Biochemist: The site on this alphaproteobacterial PqqD family protein mixes greasy side chains with strand backbone that can hydrogen-bond. How does a nanobody cover the first without leaving the second unsatisfied?

The target is: MVTIDTVLVRTDHCLVSEIDNELVMMDVQSGHYFTLDAIGNNIWNRLEQPVRVGDLCVILEQAYAAPLDVITADVLRLLDSMAGEGLVKVAA

The starting nanobody is: QVQLQESGGGLVQAGGSLRLSCAASGRTLRILFAGWFRQAPGKEREFVAAINASGSQINYADSVKGRFTISRDNAKNTVYLQMNSLKPEDTAVYYCAAVVQEEGGVINIYWGQGTQVTVSS

In silico complex, binder last:
Amino acid sequence: MVTIDTVLVRTDHCLVSEIDNELVMMDVQSGHYFTLDAIGNNIWNRLEQPVRVGDLCVILEQAYAAPLDVITADVLRLLDSMAGEGLVKVAA
Amino acid sequence: QVQLQESGGGLVQAGGSLRLSCAASGRTLRILFAGWFRQAPGKEREFVAAINASGSQINYADSVKGRFTISRDNAKNTVYLQMNSLKPEDTAVYYCAAVVQEEGGVINIYWGQGTQVTVSS
């Protein structure tokens, strides 16, 4: 389970294609595909390098007009989903 | 609504080359991802190569790096796999898979029926 103290980085085995402002992603090992909306796309880009989830949430609060506790709940839910799909991994 | 048609398979001597093609027909607006997978008798299907819509991202299985090249021709909705320096262990049925954006904006994945590649020593 992802927490605010978890450090995550995106995996390197996904290919990405854009449709409008959203991403379609494919895991090359499985052939499964996923979509991310504009906010998920922003998060994906910020995970190019390891980032602490709590720090990510503070950055996103500044980018979007929403309270930090709402941002944090949504980000944790999304990152748990992405981790379950193998899109992100825990960094040391 | 979308069909993938592989071609180019066959029998070839070790060290030889083959070029596989995968053409998408039907209600395809564009191919978002395309890839090649292969399955040898008694083995699980394995990833070979994949390419994204722009061609800016390409990934190869370690076993084929430097020997195989994936490419695409978006005007023809066709994806290619150039296979050089073929080895007997490359013998398999090769499957094309594509994630396509269809008319109406629907995104689906399709698989071809496969084409046999046999590499003799």
């Amino acid at each position: 389970m992802v927490t605010i103290d978890t450090v995550l980085v995106r995996t390197d085995h996904c290919l990405v294609s854009e449709i409008d402002n959203e991403l379609v992603m494919m895991d090359v090992q499985s052939g499964h595909y996923f979509t991310l909306d504009a906010i998920g796309n922003n998060i994906w880009n910020r995970l190019e390098q390891p980032v602490r989830v709590g720090d990510l949430c503070v950055i996103l609060e500044q980018a979007y007009a929403a309270p930090l506790d709402v941002i944090t709940a949504d980000v944790l839910r999304l990152l748990d989903s992405m981790a379950g799909e193998g899109l992100v991994k825990v960094a040391a | 609504q979308v069909q993938l048609q592989e071609s180019g398979g066959g029998l070839v001597q070790a060290g030889g080359s083959l070029r596989l093609s995968c053409a998408a027909s039907g209600r395809t607006l564009r191919i978002l991802f395309a890839g090649w997978f292969r399955q040898a008798p008694g083995k699980e299907r394995e990833f070979v190569a994949a390419i994204n819509a722009s061609g800016s991202q390409i990934n190869y299985a370690d076993s084929v790096k430097g020997r195989f090249t994936i490419s695409r021709d978006n005007a023809k909705n066709t994806v290619y796999l150039q296979m050089n320096s073929l080895k007997p262990e490359d013998t398999a049925v090769y499957y094309c898979a594509a994630v396509v954006q269809e008319e109406g904006g629907v995104i689906n994945i399709y698989w071809g029926q496969g084409t046999q590649v046999t590499v003799s020593s």

Structural biologist: Every structure and effect here comes from a computed prediction, not a measurement. Numbering is sequential along each chain, with no antibody scheme. Initially, binder Phe33 in CDR1 lies across target Leu15 to Ser17 and Val24 to Met26. CDR2 hydrogen-bonds to target Val16 and Ser17, while CDR3 covers target Tyr33. Each design is compared with the best so far, the parent sequence.

Biochemist: With Asn59Leu as the only swap, does binding stay the same?

Structural biologist: No, it is predicted to increase. In CDR2, asparagine meets only target Val28, whereas leucine also reaches His13 and Leu15, probably burying more nonpolar surface. This becomes the parent sequence.

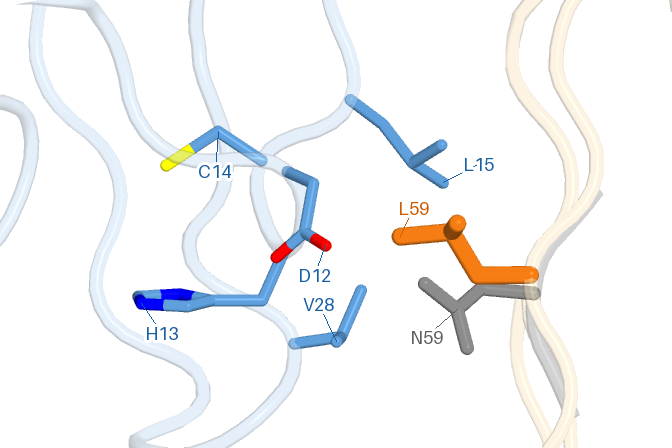
Asn59Leu near target His13, Leu15 and Val28, with the old side chain gray, the new orange and target residues blue. Throughout, dashed lines are the polar contacts of just the one model drawn; only those that persist from model to model count as bonds in the text.

Biochemist: Does Gln57Phe/Leu59Tyr enhance binding?

Structural biologist: No, predicted binding falls sharply. The binder cannot be placed reliably, but phenylalanine cannot reproduce a glutamine side-chain hydrogen bond to the target's Val16 backbone, which may contribute.

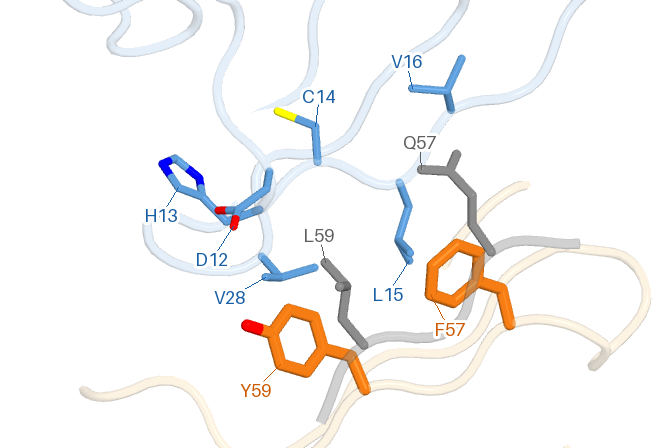
Gln57Phe/Leu59Tyr near target Leu15, Val16 and Val28.

Biochemist: Which binds more strongly, Leu32Asn/Asn108Arg or the parent sequence?

Structural biologist: The parent sequence, by prediction. Its CDR1 Leu32 rests against target Ser17, Ile19 and Val24, while CDR3 Asn108 grazes target Tyr33. Lost nonpolar contact is plausible, though the new arrangement is uncertain.

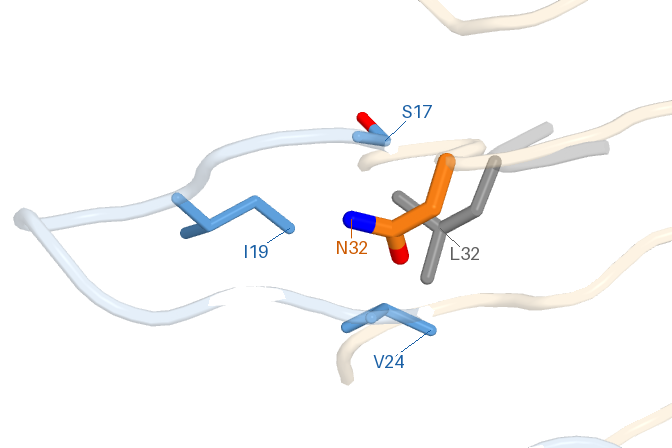
Leu32Asn near target Ser17, Ile19 and Val24.

Biochemist: Is Ile109Leu a gain or a loss?

Structural biologist: A computed wash. Either isomer lies against target Tyr33 from CDR3, and isoleucine stays.

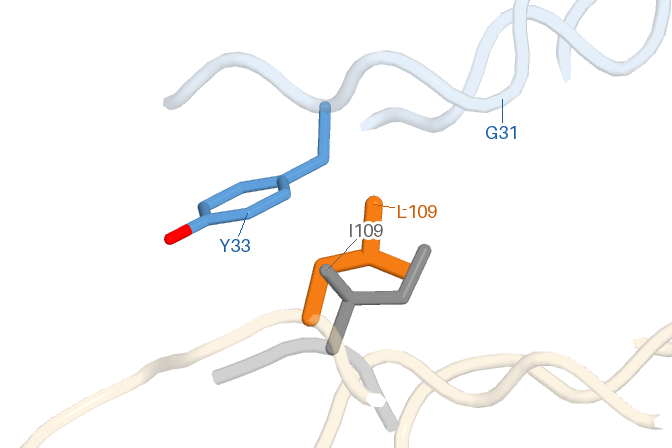
Ile109Leu near target Gly31 and Tyr33.

Biochemist: Should Leu32His/Ala50Val count as a gain?

Structural biologist: No, it is a predicted loss. Histidine keeps leucine's neighbours, and valine in CDR2 meets target Leu15 and Val28. However, binder Asn52 and Ala53 lose hydrogen bonds to target Val16 and Ser17, perhaps outweighing the added packing.

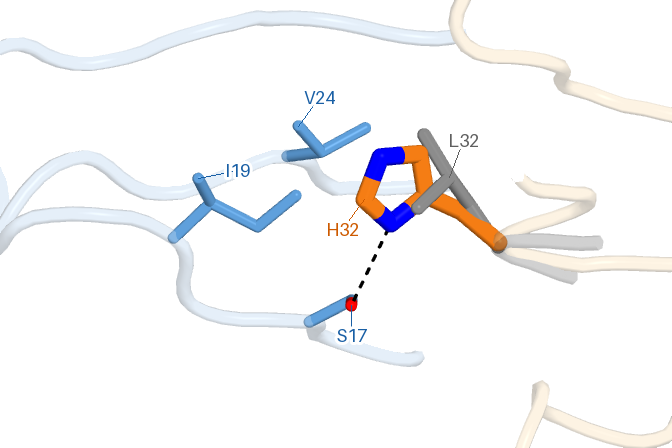
Leu32His near target Ser17, Ile19 and Val24.

Biochemist: Would Ala50Phe alone leave binding unchanged?

Structural biologist: Yes, roughly, as modelled. The ring presses on target Leu15, Met26 and Val28, which alanine hardly reaches, but CDR3 loses contacts with target Tyr33. It looks like an even trade, and alanine stays.

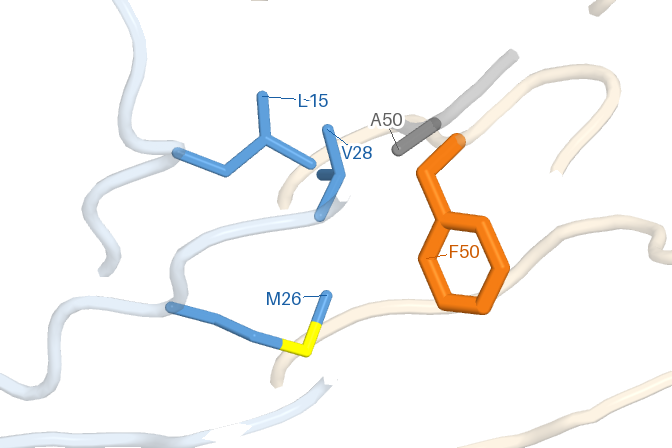
Ala50Phe near target Leu15, Met26 and Val28.

Biochemist: Does Ala50Asn/Ile109Val improve binding?

Structural biologist: No, it reduces predicted binding. Valine still meets target Tyr33, while asparagine sits against target Leu15, Met26 and Val28. Burying an amide among those greasy groups may be costly.

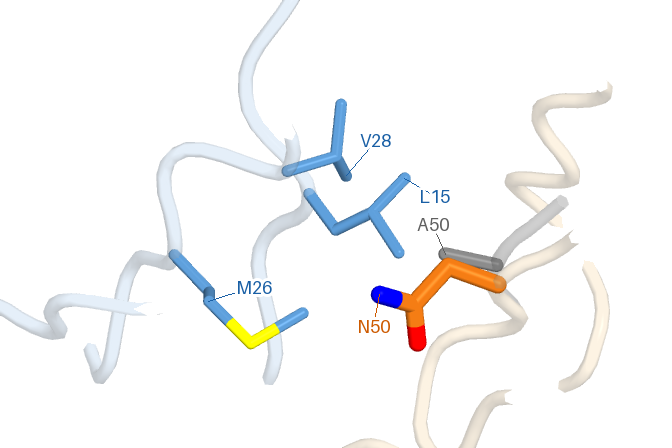
Ala50Asn near target Leu15, Met26 and Val28.

Biochemist: How does Ala50Ser/Leu59Phe rank against the parent sequence?

Structural biologist: The parent sequence is predicted to bind more strongly. Phenylalanine may fit target His13, Leu15 and Val28 less well than leucine, but there is no dependable structure, and serine could also matter.

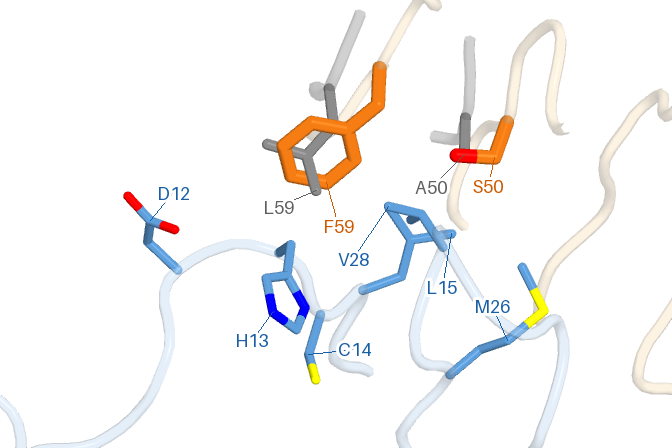
Ala50Ser/Leu59Phe near target His13, Leu15, Met26 and Val28.

Biochemist: Do you see Phe33Trp/Gln101Leu as a gain or a loss?

Structural biologist: A predicted loss, with the binder's placement unresolved. Tryptophan may be too large for phenylalanine's central seat. CDR3 Gln101 only brushes target Ile19, though its swap cannot be excused on that basis.

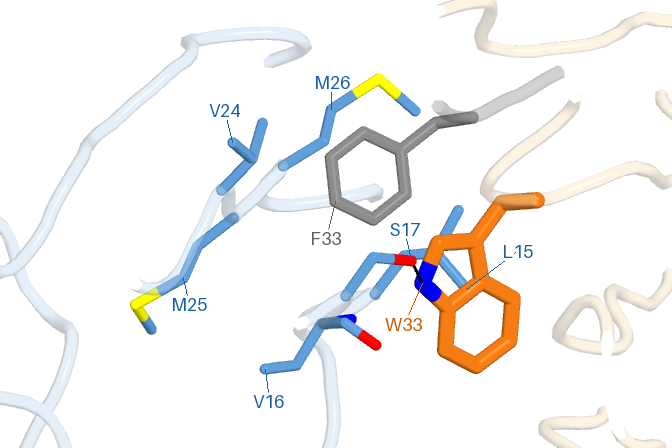
Phe33Trp near target Leu15, Val24 and Met26.

Biochemist: Does Phe33Tyr/Ile107Met qualify as a gain?

Structural biologist: No, the computed loss is large, and no trustworthy arrangement emerges. Tyrosine adds a hydroxyl at a largely nonpolar spot, while methionine replaces a CDR3 partner of target Tyr33. Either could hurt.

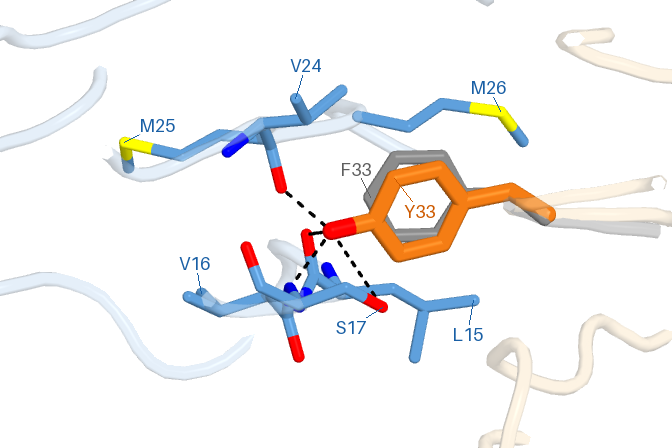
Phe33Tyr near target Leu15, Val24 and Met26.

Biochemist: Would binding remain the same with Ala53Glu/Ile109Met?

Structural biologist: No, it is predicted to increase greatly. Methionine extends beyond target Tyr33 to Gly31 and His32, and binder Phe37, Val99 and Ile107 gain contacts. Glutamate in CDR2 finds no steady partner, and hydrogen bonds from binder positions 32, 52 and 53 disappear. Broader packing probably compensates, although neither swap is isolated. Both enter the parent sequence.

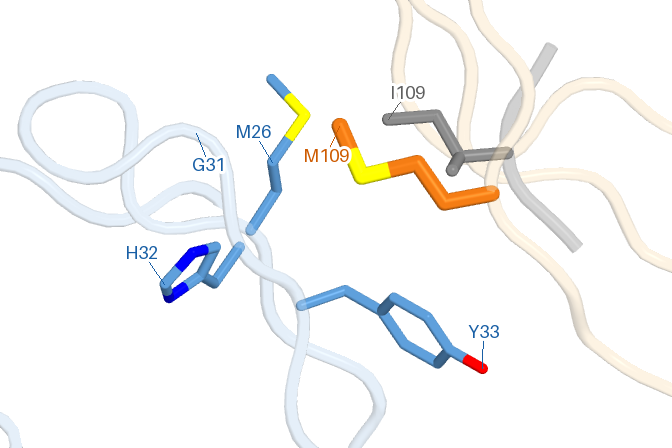
Ile109Met near target Met26, Gly31, His32 and Tyr33.

Biochemist: Does Leu32Val strengthen binding?

Structural biologist: No, predicted binding is essentially unaltered. The shorter branch keeps target Ile19 and gives up Val24, apparently at little cost. Leucine stays.

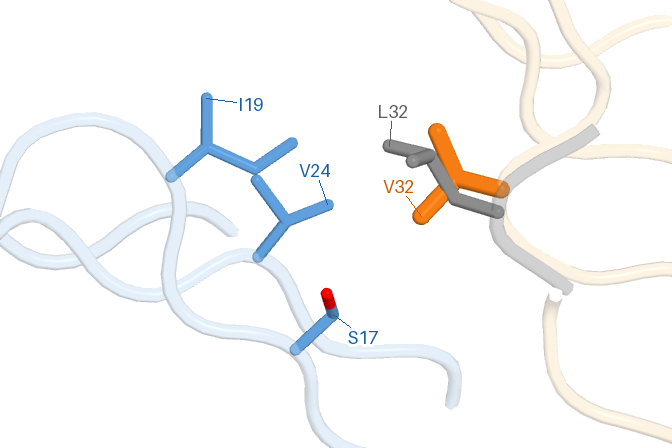
Leu32Val near target Ser17, Ile19 and Val24.

Biochemist: Which is stronger, Leu32Ile/Gln57Lys or the parent sequence?

Structural biologist: They look equivalent in the prediction. Isoleucine only skims target Ser17 and Ile19, and lysine keeps target Leu15 but drops the Val16 hydrogen bond. The contacts don't explain this tolerance, and neither swap is kept.

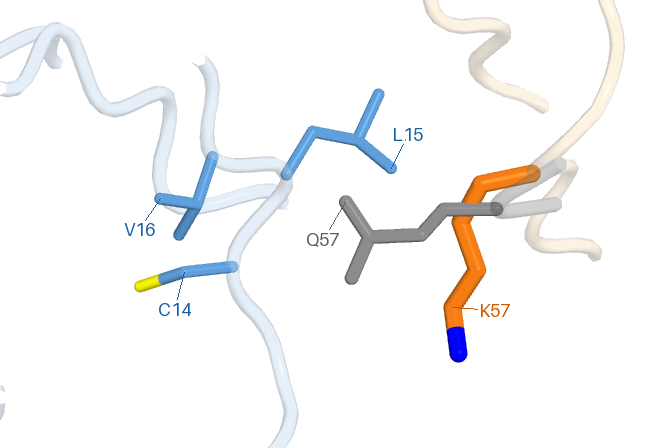
Gln57Lys near target Cys14, Leu15 and Val16.

Biochemist: Is Leu32Asp/Ala50Phe a gain or a loss, in your view?

Structural biologist: A modelled loss. Aspartate hydrogen-bonds to target Ser17 but leaves Ile19, while phenylalanine again meets target Leu15, Met26 and Val28. Since Ala50Phe is neutral in an earlier parent sequence, I suspect the charge beside target Val24.

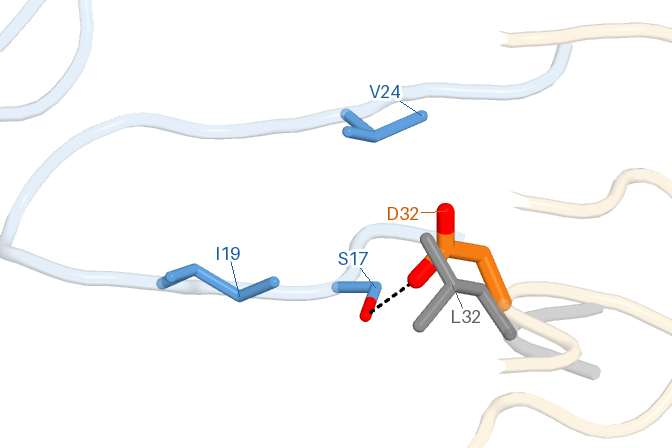
Leu32Asp near target Ser17, Ile19 and Val24.

Biochemist: Should Gln101Ile/Asn108Tyr be considered a gain?

Structural biologist: No, it is predicted to be neutral and is not kept. Before and after, these positions merely graze target Ile19 and Tyr33, respectively, so the added hydrophobic surface probably has little to meet.

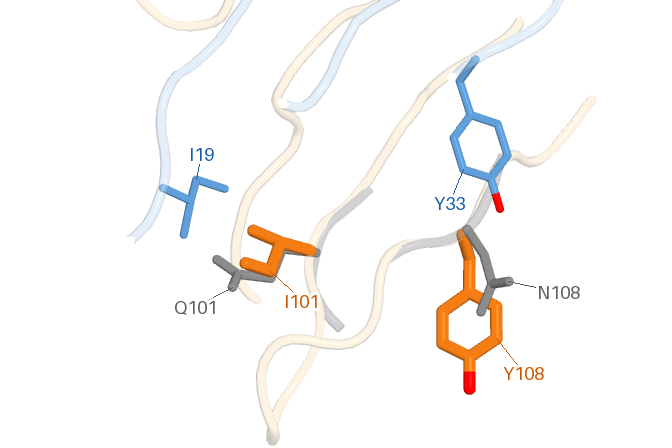
Gln101Ile/Asn108Tyr near target Ile19 and Tyr33.

Biochemist: Does binding hold steady with Phe33Tyr/Leu59Gly?

Structural biologist: No, computed binding drops steeply. Tyrosine adds hydrogen bonds to target Ser17 and the nearby backbone, but glycine gives up leucine's packing against target His13, Leu15 and Val28. Binder Met109 also loses target Gly31 and His32. The polar gains seemingly cannot repay those losses.

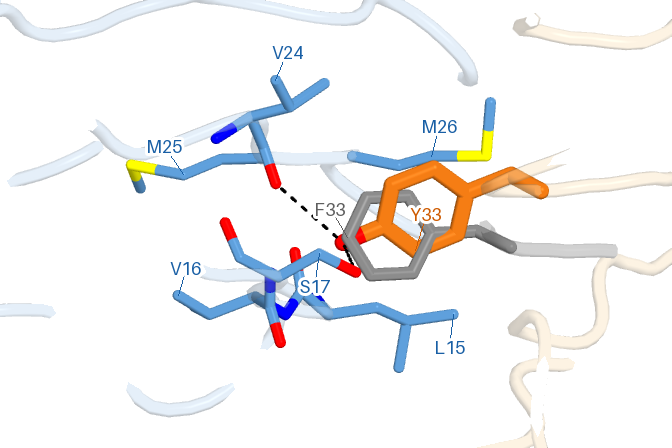
Phe33Tyr near target Leu15, Val16, Ser17 and Val24.

Biochemist: Does Leu32Asn alone enhance binding?

Structural biologist: No, it lowers predicted binding. Asparagine loses target Val24 and scarcely reaches Ile19. Isoleucine is tolerated with similarly sparse contact, so polarity is the likelier cause.

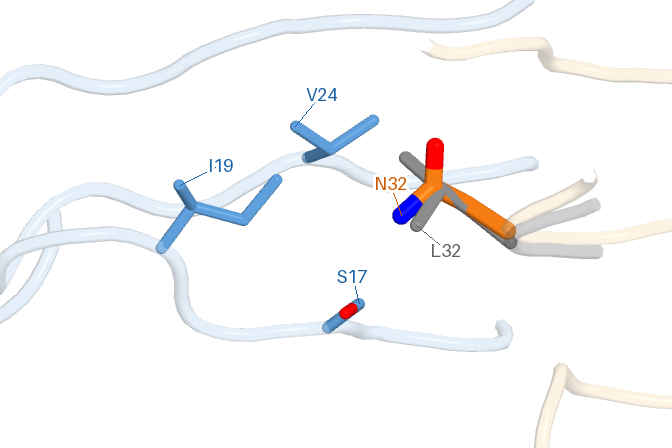
Leu32Asn near target Ser17, Ile19 and Val24.

Biochemist: How does Leu59Ile compare with the parent sequence?

Structural biologist: Neither is predicted to be stronger. Isoleucine covers the same target His13, Leu15 and Val28, though binder Gln57 loses its hydrogen bond to target Val16. Leucine stays.

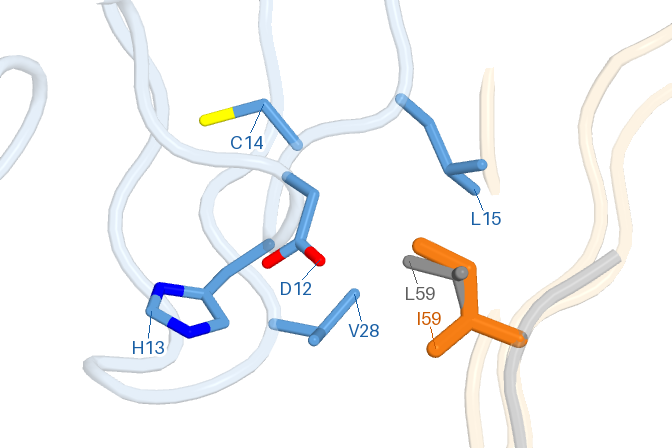
Leu59Ile near target His13, Leu15 and Val28.

Biochemist: Would you call Phe33Ile/Ile51Asn a gain or a loss?

Structural biologist: A predicted gain, and both swaps are kept. Isoleucine retains phenylalanine's target neighbours except Ser17, while CDR2 position 51 remains at the fringe of target Leu15. Binder Leu32 and Asn52 regain hydrogen bonds to target Ser17 and Val16, although binder Ile107 releases target Tyr33. A smaller central residue may let the loops settle closer, but credit belongs to the pair.

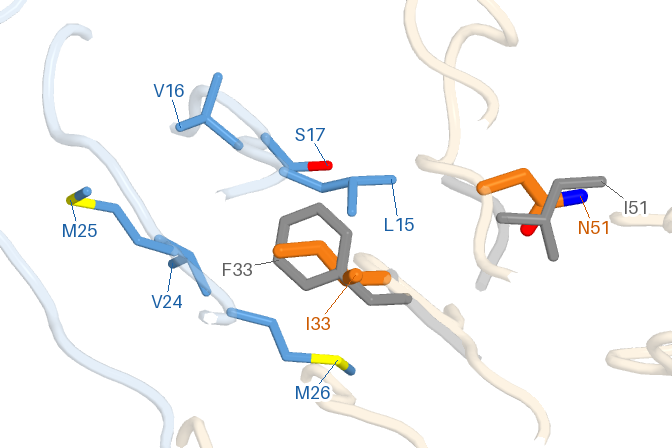
Phe33Ile/Ile51Asn near target Leu15, Val16, Val24 and Met26.

Biochemist: Which design is best overall?

Structural biologist: The one carrying Phe33Ile/Ile51Asn/Ala53Glu/Asn59Leu/Ile109Met. It is predicted to bind far better than the start, with a confidently modelled interface.

Its sequence is: QVQLQESGGGLVQAGGSLRLSCAASGRTLRILIAGWFRQAPGKEREFVAANNESGSQILYADSVKGRFTISRDNAKNTVYLQMNSLKPEDTAVYYCAAVVQEEGGVINMYWGQGTQVTVSS

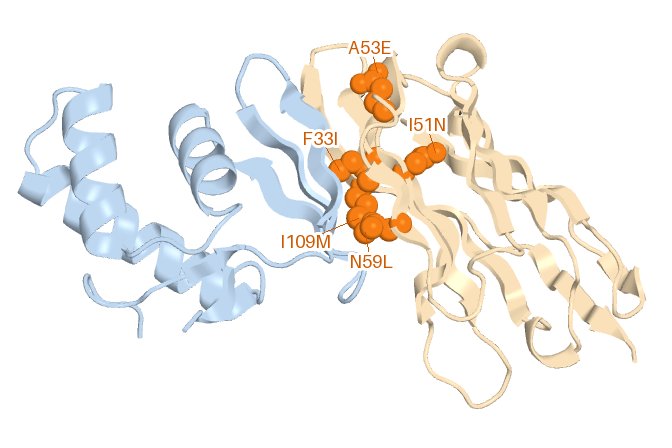
The final complex, with the target pale blue, the binder pale orange and side chains differing from the start as orange spheres.

Biochemist: So what does this target want from a binder?

Structural biologist: The predictions favor aliphatic coverage. That means leucine or isoleucine at binder position 59 against target His13, Leu15 and Val28, and leucine, valine or isoleucine at binder position 32 near target Ile19. They also favor binder Ile33 over the central strands and Met109 against target Met26, Gly31 and Tyr33, though each arrives with a second swap. Binder Val99 and Ile107 extend the nonpolar cover, while Asn52 and Gln57 hydrogen-bond to the target backbone.

They disfavor polar residues at binder position 32. On the weaker evidence of paired swaps, they also disfavor tyrosine or tryptophan at 33, aromatics or glycine at 59, and polar residues at 50, where alanine suffices. Extra contacts or hydrogen bonds alone do not ensure better predicted binding.